Scientist: The target is 8-oxo-dGTP diphosphatase from Methanocella, with this sequence: MESAKPYGLTVRAVIYDESGRILLLKRSMASRNYPGRWEFPGGKVDRNERFDDALVREVREETGMSGHIKRYIGAAEVKLPHVNAIQLILEVEARGTPAISEEHEGLTWATVEELLSMDMVDWVVPFVKKYLLH

The starting minibinder is: MLEEIKKKLNEMLEESKITGNYEMILQDVIYLLGEYIEDTEDMVDLADIAGRYIIALIEVDDKAKLAEEAYRELKEELRKILGQ

Modelled complex:
Amino acid sequence: MESAKPYGLTVRAVIYDESGRILLLKRSMASRNYPGRWEFPGGKVDRNERFDDALVREVREETGMSGHIKRYIGAAEVKLPHVNAIQLILEVEARGTPAISEEHEGLTWATVEELLSMDMVDWVVPFVKKYLLH
Amino acid sequence: MLEEIKKKLNEMLEESKITGNYEMILQDVIYLLGEYIEDTEDMVDLADIAGRYIIALIEVDDKAKLAEEAYRELKEELRKILGQ
């Protein structure tokens, strides 16, 4: 009866460039979960933090860009061993030239087609197929 | 138990209307309901609906603020033109 994992809230940003490619970050190989896998910018929502503020903060921290939420896209779960991580995914309009922080080891702009063949964190490909292919 | 959850949710919603802090509701809902909802898919569905709702409320509030600012500018410009 002590088996229920807690829920956690995370947020992820879909950021497009002018040609419609999506910004992806490569997780550090030192990461505890999904090392070396590609993902959207984002992270955990702090306990006393609005989730929209959390997303803008994570985008700035991870890429150096400033942005604002353009629209809500959808929700998903990322599979983690210790938490039921619920994700809200939003489109962010961002400004600036992206640069990775020390938490990531790669950055790329990818078309949806390229993304579908990349080594992504587990939830991303199903999410893209459901929400972003049309 | 359900009645207690309903009461708590209503209290949170009423407080957010007074404070304007709608965006905290989702995180509080997840922590409160997470003790009772075992199916993660159900929680994802609930969070999806709540996220849509909260983003829509934020957009309404932001647009209301912009409209109020524009209205104040319009009144000032009209006052100058009319010599009042």

Colleague: All structures and effects here come from computation, not from experiment.

Scientist: Does Val44Ala+Val60Ala make the binder–target association less stable?

Colleague: Yes, it is predicted to be less stable than with the starting design, and no reliable pose emerges. Val44, in the binder's third helix, rests on the target's Ala75–Glu77 strand, while Val60 sits in a loop without steady target contact. Alanine may cover that strand poorly, but either mutation could be responsible.

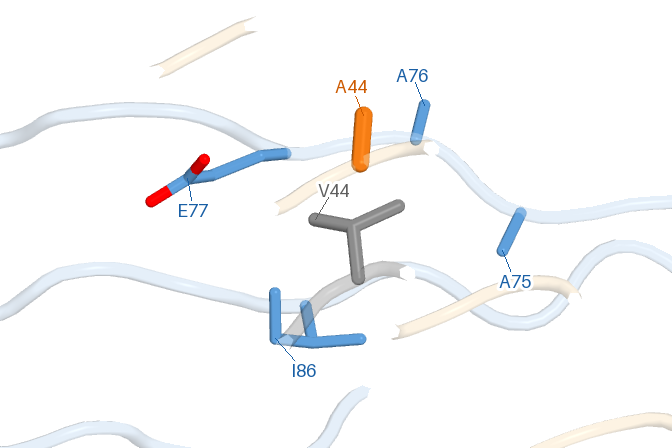
Val44Ala is shown by the target's Ala75, Ala76, Glu77 and Ile86, with the old side chain gray, the new one orange and target residues blue. Throughout, dashed lines are the polar contacts of just the one model drawn; the text follows the consensus of the predictions, so the two can differ.

Scientist: I only have budget for variants that improve predicted binding. Does Thr40Lys qualify?

Colleague: It doesn't; predicted binding goes down. Thr40, also in the third helix, lies against the target's Glu77. Lysine might seem a natural partner for that acid, but the complex can't be modelled with confidence. Perhaps the long side chain doesn't fit.

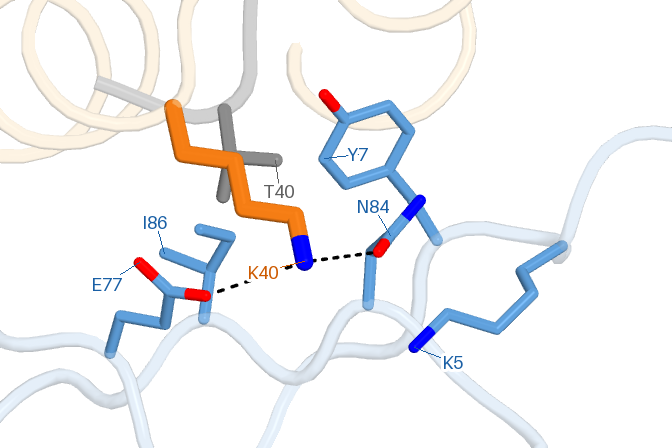
Thr40Lys is shown with the target's Tyr7, Glu77, Asn84 and Ile86.

Scientist: Is Glu23Arg predicted to bind less well than the incumbent?

Colleague: Yes, weaker binding is predicted. Glu23, in the binder's second helix, forms a salt bridge with Arg50 in a target loop. Arginine probably turns that attraction into repulsion, though there is no trustworthy pose to inspect.

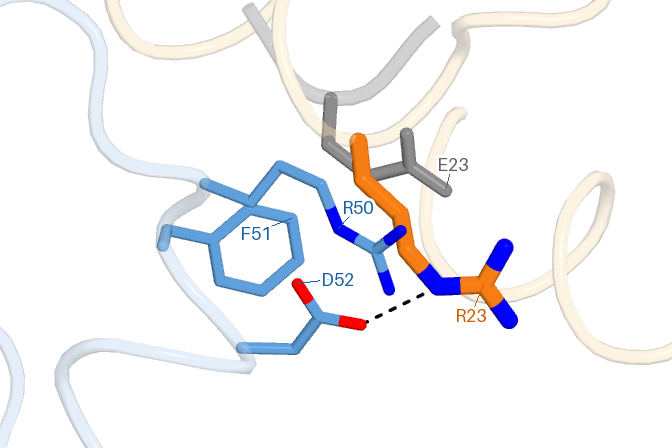
Glu23Arg is shown with the target's Arg50, Phe51 and Asp52.

Scientist: Assume Leu26Val is introduced. Is binding predicted to drop?

Colleague: No, it's predicted to rise sharply, making this the incumbent. Leu26, in the second helix, packs against the target's Leu9, Phe51 and Leu88, whereas valine only grazes Leu88. The binder's Glu38 gains a backbone hydrogen bond to the target's Tyr7, but this model loses the bridge to the target's Arg50 and hydrogen bonds to its Asp46 and Tyr72. Those contacts don't explain the gain; possibly a smaller hydrophobic residue lets the helix settle better.

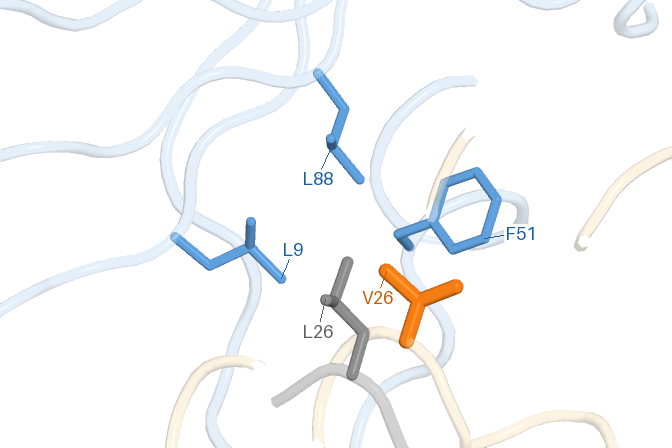
Leu26Val is shown with the target's Leu9, Phe51 and Leu88.

Scientist: Does Val60Ala alone make the association less stable?

Colleague: Yes, the computed stability falls. Neither residue touches the target steadily from this loop. Elsewhere the binder's Ile30 and Tyr31 actually gain contacts along the target's Tyr7–Leu9 strand, so the interface offers no clear explanation. Valine may support the binder's own fold.

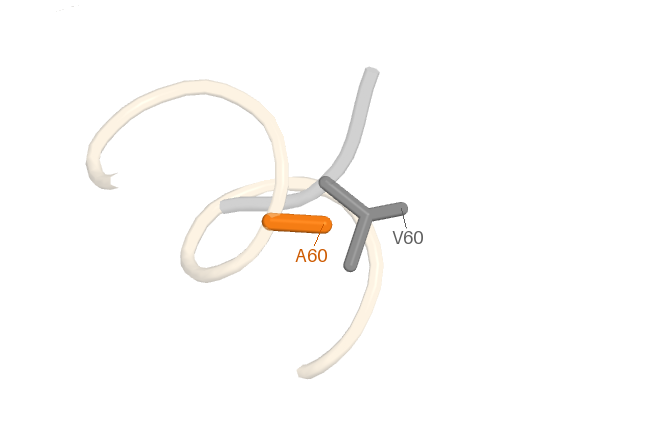
Val60Ala is shown with no target residue close enough to draw.

Scientist: Does Ile54Val earn a place in my budget?

Colleague: It does; predicted binding goes up, and it joins Leu26Val in the incumbent. This third-helix position touches the target's Phe51 before and after. The binder's Ile55 now reaches that ring too, and its Asp48 meets the target's Ala75. Trimming a methyl group may let the helix sit closer while keeping a hydrophobic partner for the ring.

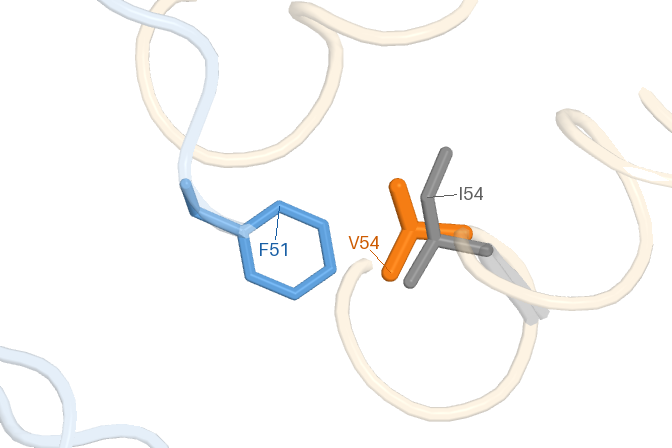
Ile54Val is shown with the target's Phe51.

Scientist: Would Val44Met+Ile58His be expected to bind less well than the incumbent?

Colleague: Yes, much weaker binding is expected. Met44 keeps the target's Ala76 and Glu77 but trades Ala75 for Ile86, and the binder's Asp48 also loses Ala75. His58, in the third helix, only brushes the target's Arg50 and Asp52, as isoleucine does. Methionine may disturb the fit against the strand, but histidine's share is unknown.

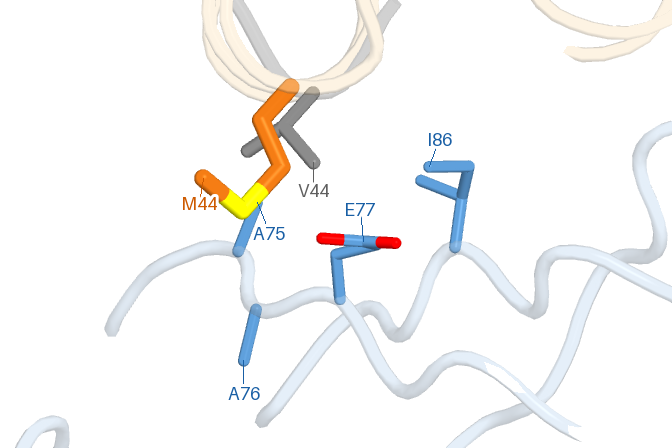
Val44Met is shown with the target's Ala75, Ala76, Glu77 and Ile86.

Scientist: Suppose Met43Phe+Gly51Ser goes in. Is binding predicted to drop?

Colleague: Yes, steeply, and the pose becomes uncertain. Both sit in the third helix, Met43 against the target's Tyr7 and Gly51 just within reach of its Tyr72 and Leu88. Either a rigid ring or a side chain where there was none could crowd the interface.

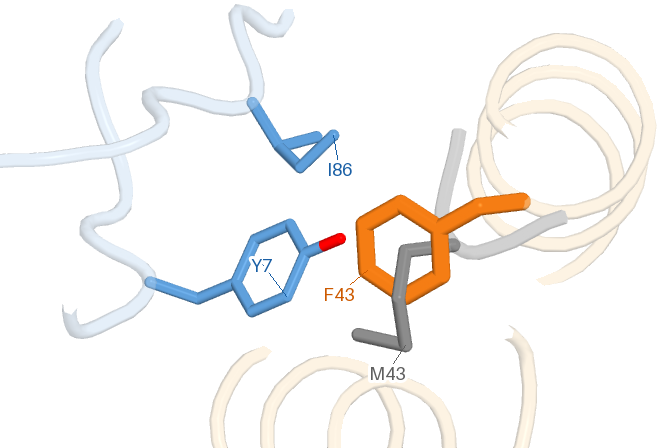
Met43Phe is shown with the target's Tyr7 and Ile86.

Scientist: Does Glu23Val+Val44Ile destabilize the association?

Colleague: Yes, it is predicted to be far less stable. The incumbent's model has Glu23 bridging to the target's Arg50 again; valine touches that arginine but cannot pair with its charge. Ile44 keeps the target's Ala75 and Ala76 but loses Glu77. Either loss could matter, and new contacts from the binder's Tyr31 and Asp48 don't compensate.

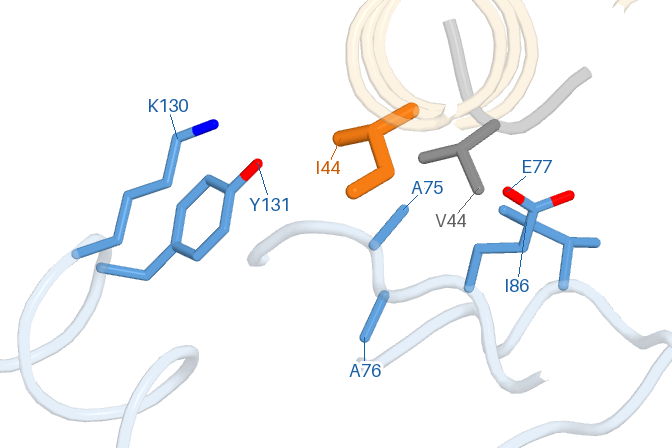
Val44Ile is shown with the target's Ala75, Ala76, Glu77 and Ile86.

Scientist: Does Ile37Tyr qualify for the budget?

Colleague: It doesn't; predicted binding goes down a long way. Either residue in this binder loop makes a backbone hydrogen bond to the target's Tyr7, and the binder's Thr40 even gains contacts with the target's Glu77 and Asn84. That leaves the drop unexplained, unless the ring upsets the binder's own packing.

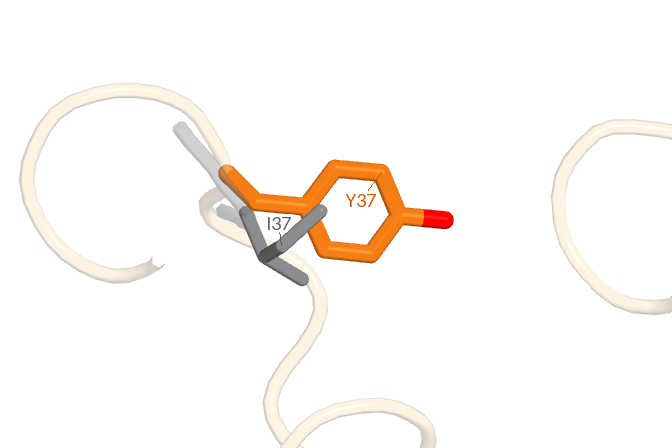
Ile37Tyr is shown with no target residue near enough to draw.

Scientist: Is weaker binding expected from Gly51Ser by itself?

Colleague: Yes, far weaker binding is expected. Serine presses on the target's Tyr72 and Leu88, which glycine scarcely touches. Meanwhile the binder's Val26, Asp48 and Ile55 lose the target's Leu88, Ala75 and Ile69, respectively. Even this small side chain seems to wedge the helix off the sheet, and it could account for the earlier result with Met43Phe.

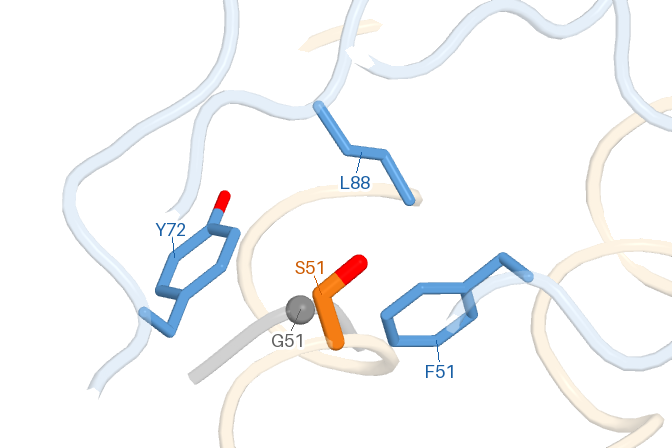
Gly51Ser is shown with the target's Phe51, Tyr72 and Leu88.

Scientist: Assume Glu23Lys is introduced. Is binding predicted to fall?

Colleague: Yes, by a large margin, with no dependable pose. Lysine replaces the salt-bridge partner of the target's Arg50 with a like charge. Together with the arginine and valine designs, this suggests the acid itself matters.

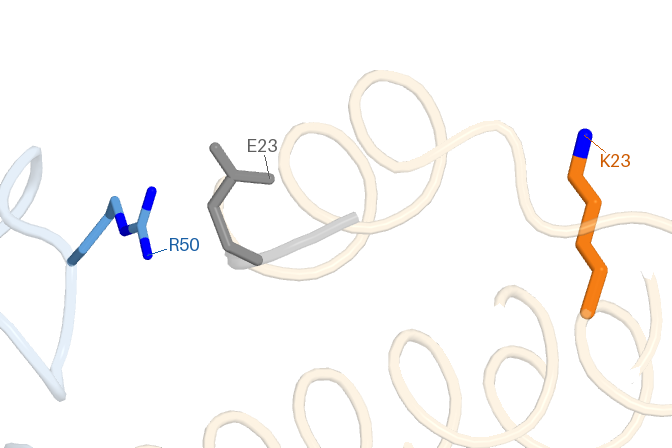
Glu23Lys, laid onto the earlier design's pose, is shown with the target's Arg50.

Scientist: Does Val44Gln make the association less stable?

Colleague: Yes, much less stable in the prediction, and its placement is unresolved. Valine fits against the target's Ala75, Ala76 and Glu77, where a longer, polar amide may find neither room nor hydrogen-bond partners. This time the effect belongs to position 44 alone.

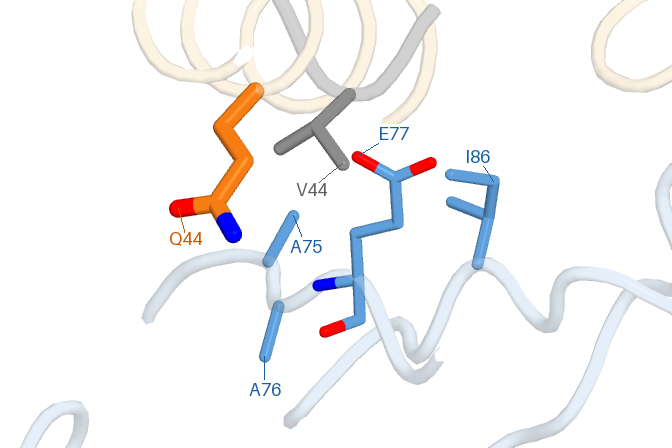
Val44Gln is shown with the target's Ala75, Ala76, Glu77 and Ile86.

Scientist: Is Gln27Met+Thr40Leu worth my budget?

Colleague: No; computed binding goes down heavily. Met27, in the second helix, still touches the target's Leu9 but gives up glutamine's hydrogen bond to the Glu49 backbone there. Leu40 keeps the target's Tyr7 and Glu77 and adds Lys79 and Asn84. Putting hydrophobic groups among these polar partners may be costly, but I can't separate the mutations.

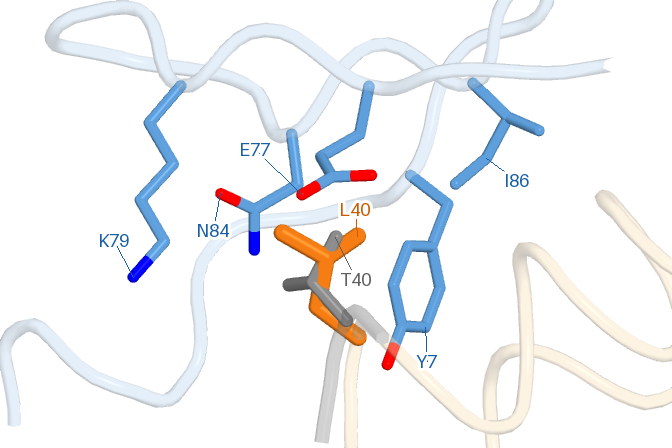
Thr40Leu is shown with the target's Tyr7, Glu77, Lys79 and Asn84.

Scientist: Would Asp48Gly be expected to bind less well than the incumbent?

Colleague: No, comparable binding is expected, and the incumbent stays. Asp48, in the third helix, hydrogen-bonds to the target's Tyr72 and packs against it and Ala75. Glycine loses the packing but bonds to Tyr72 through its backbone. With neighboring contacts rearranging, the acidic side chain appears dispensable.

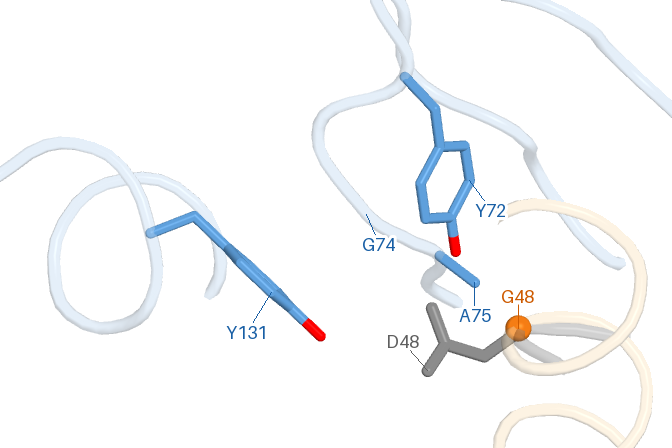
Asp48Gly is shown with the target's Tyr72, Gly74, Ala75 and Tyr131.

Scientist: Suppose Ala47Ile+Ala56Lys is introduced. Is binding predicted to drop?

Colleague: No, it's predicted to rise, and both third-helix mutations enter the incumbent. Ala47 hardly reaches the target's Ile86 and Leu88, whereas isoleucine packs against Ile86. Position 56 has no steady target contact either way. The binder's Tyr31 and Thr40 gain hydrogen bonds to the target's Leu9 backbone and Glu77, respectively, though its Met24 loses packing. Filling a hydrophobic gap is a plausible reason, but lysine may contribute too.

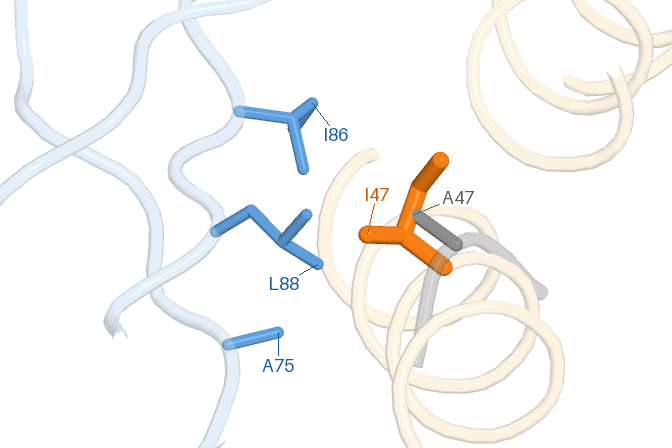
Ala47Ile is shown with the target's Ala75, Ile86 and Leu88.

Scientist: Does Tyr31Phe+Arg52Met make the association less stable?

Colleague: Yes, predicted stability declines. Tyr31, in the second helix, touches the target's Gly8 and Arg47 and hydrogen-bonds to its Leu9 backbone. Phenylalanine, lacking the hydroxyl, holds no steady contact. In the third helix, Met52 lies on the target's Tyr72 as arginine does. I suspect the hydroxyl, though the pairing prevents a firm assignment.

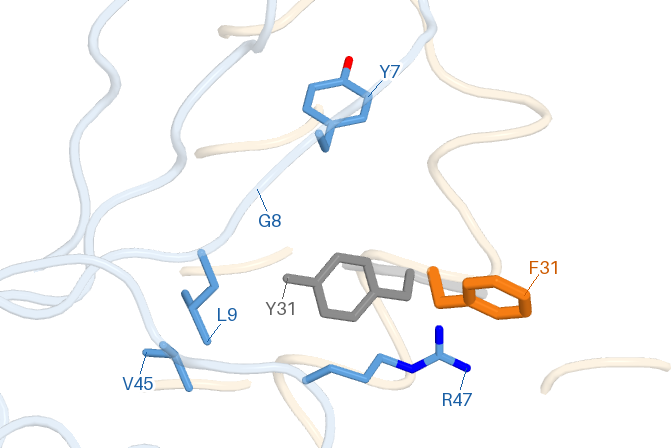
Tyr31Phe is shown with the target's Tyr7, Gly8, Leu9 and Arg47.

Scientist: Does Met43Phe on its own qualify for the budget?

Colleague: It doesn't; modelled binding goes down. Both side chains touch the target's Tyr7 and Ile86. Despite some new packing elsewhere, the binder's Ile30, Tyr31 and Thr40 lose their links to the target's Gly8, Leu9 and Asn84, respectively. Flexible methionine may fit where a rigid ring displaces its neighbors.

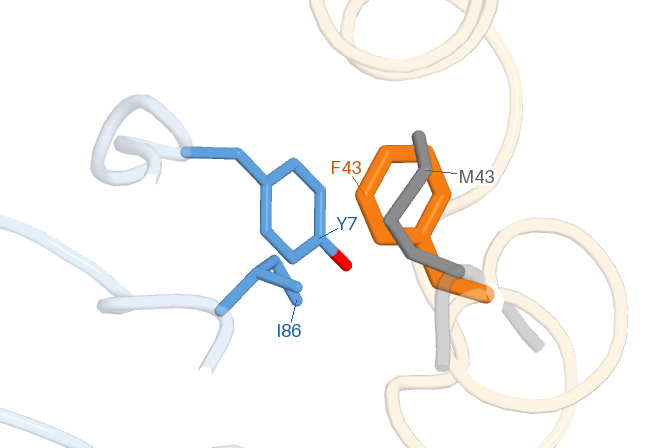
Met43Phe is shown with the target's Tyr7 and Ile86.

Scientist: Is Ile58Asn predicted to bind less well than the incumbent?

Colleague: Yes, weaker binding is predicted. Ile58 now packs against the target's Phe51, while asparagine makes no steady contact. The binder's Glu23 salt bridge and Tyr31 hydrogen bond also disappear. A polar amide is probably poor cover for that aromatic ring.

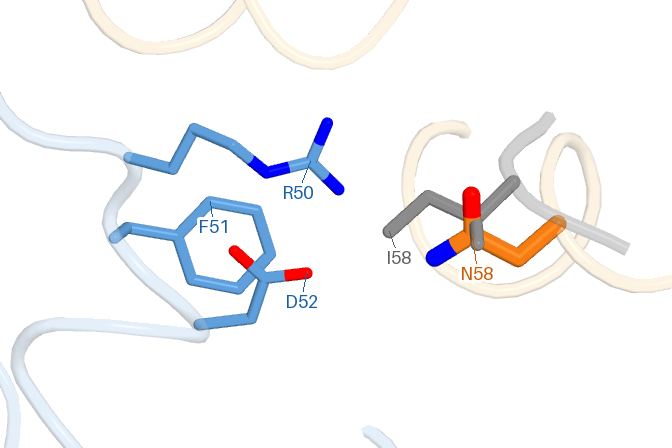
Ile58Asn is shown with the target's Arg50, Phe51 and Asp52.

Scientist: Which design comes out best overall?

Colleague: The one carrying Leu26Val+Ala47Ile+Ile54Val+Ala56Lys. It is predicted to bind far better than the start, with a confidently modelled interface. Its sequence is: MLEEIKKKLNEMLEESKITGNYEMIVQDVIYLLGEYIEDTEDMVDLIDIAGRYVIKLIEVDDKAKLAEEAYRELKEELRKILGQ

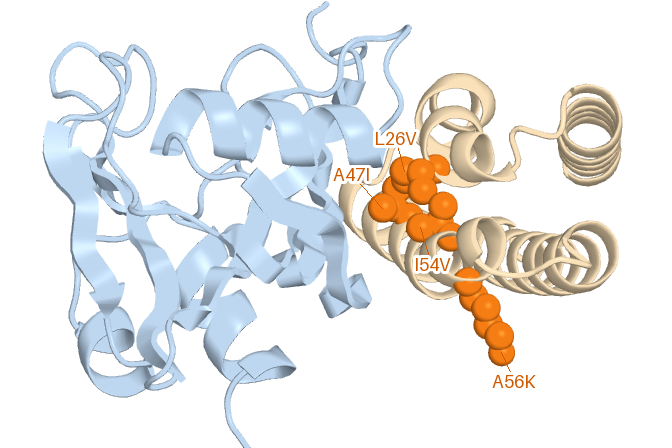
The final complex is shown with the target pale blue, the binder pale orange and side chains that differ from the start as orange spheres.

Scientist: What does this target want from a binder?

Colleague: The predictions favor closely sized hydrophobic side chains on the binder's second and third helices. Val26 meets the target's Leu9 and Leu88, and Val44 its Ala75–Glu77 strand. Ile30, Met43 and Ile47 gather around its Ile86, while Val54, Ile55 and Ile58 cover its Phe51. Smaller residues are favored at 26 and 54 and glycine at 51; the case for a larger one at 47 rests on a paired mutation.

Among the polar contacts, they favor an acid at binder position 23, facing the target's Arg50. With less certainty, they favor keeping Gln27 and Tyr31 for hydrogen bonds to the target's backbone, and Thr40 beside its Glu77. The binder's Asp48 looks replaceable.

They disfavor positive charge at binder positions 23 and 40, aromatic rings at 37 and 43, even a small serine at 51, and polar amides at 44 and 58. Val60 is worth keeping despite having no steady target contact, and added contacts alone are no assurance of better predicted binding.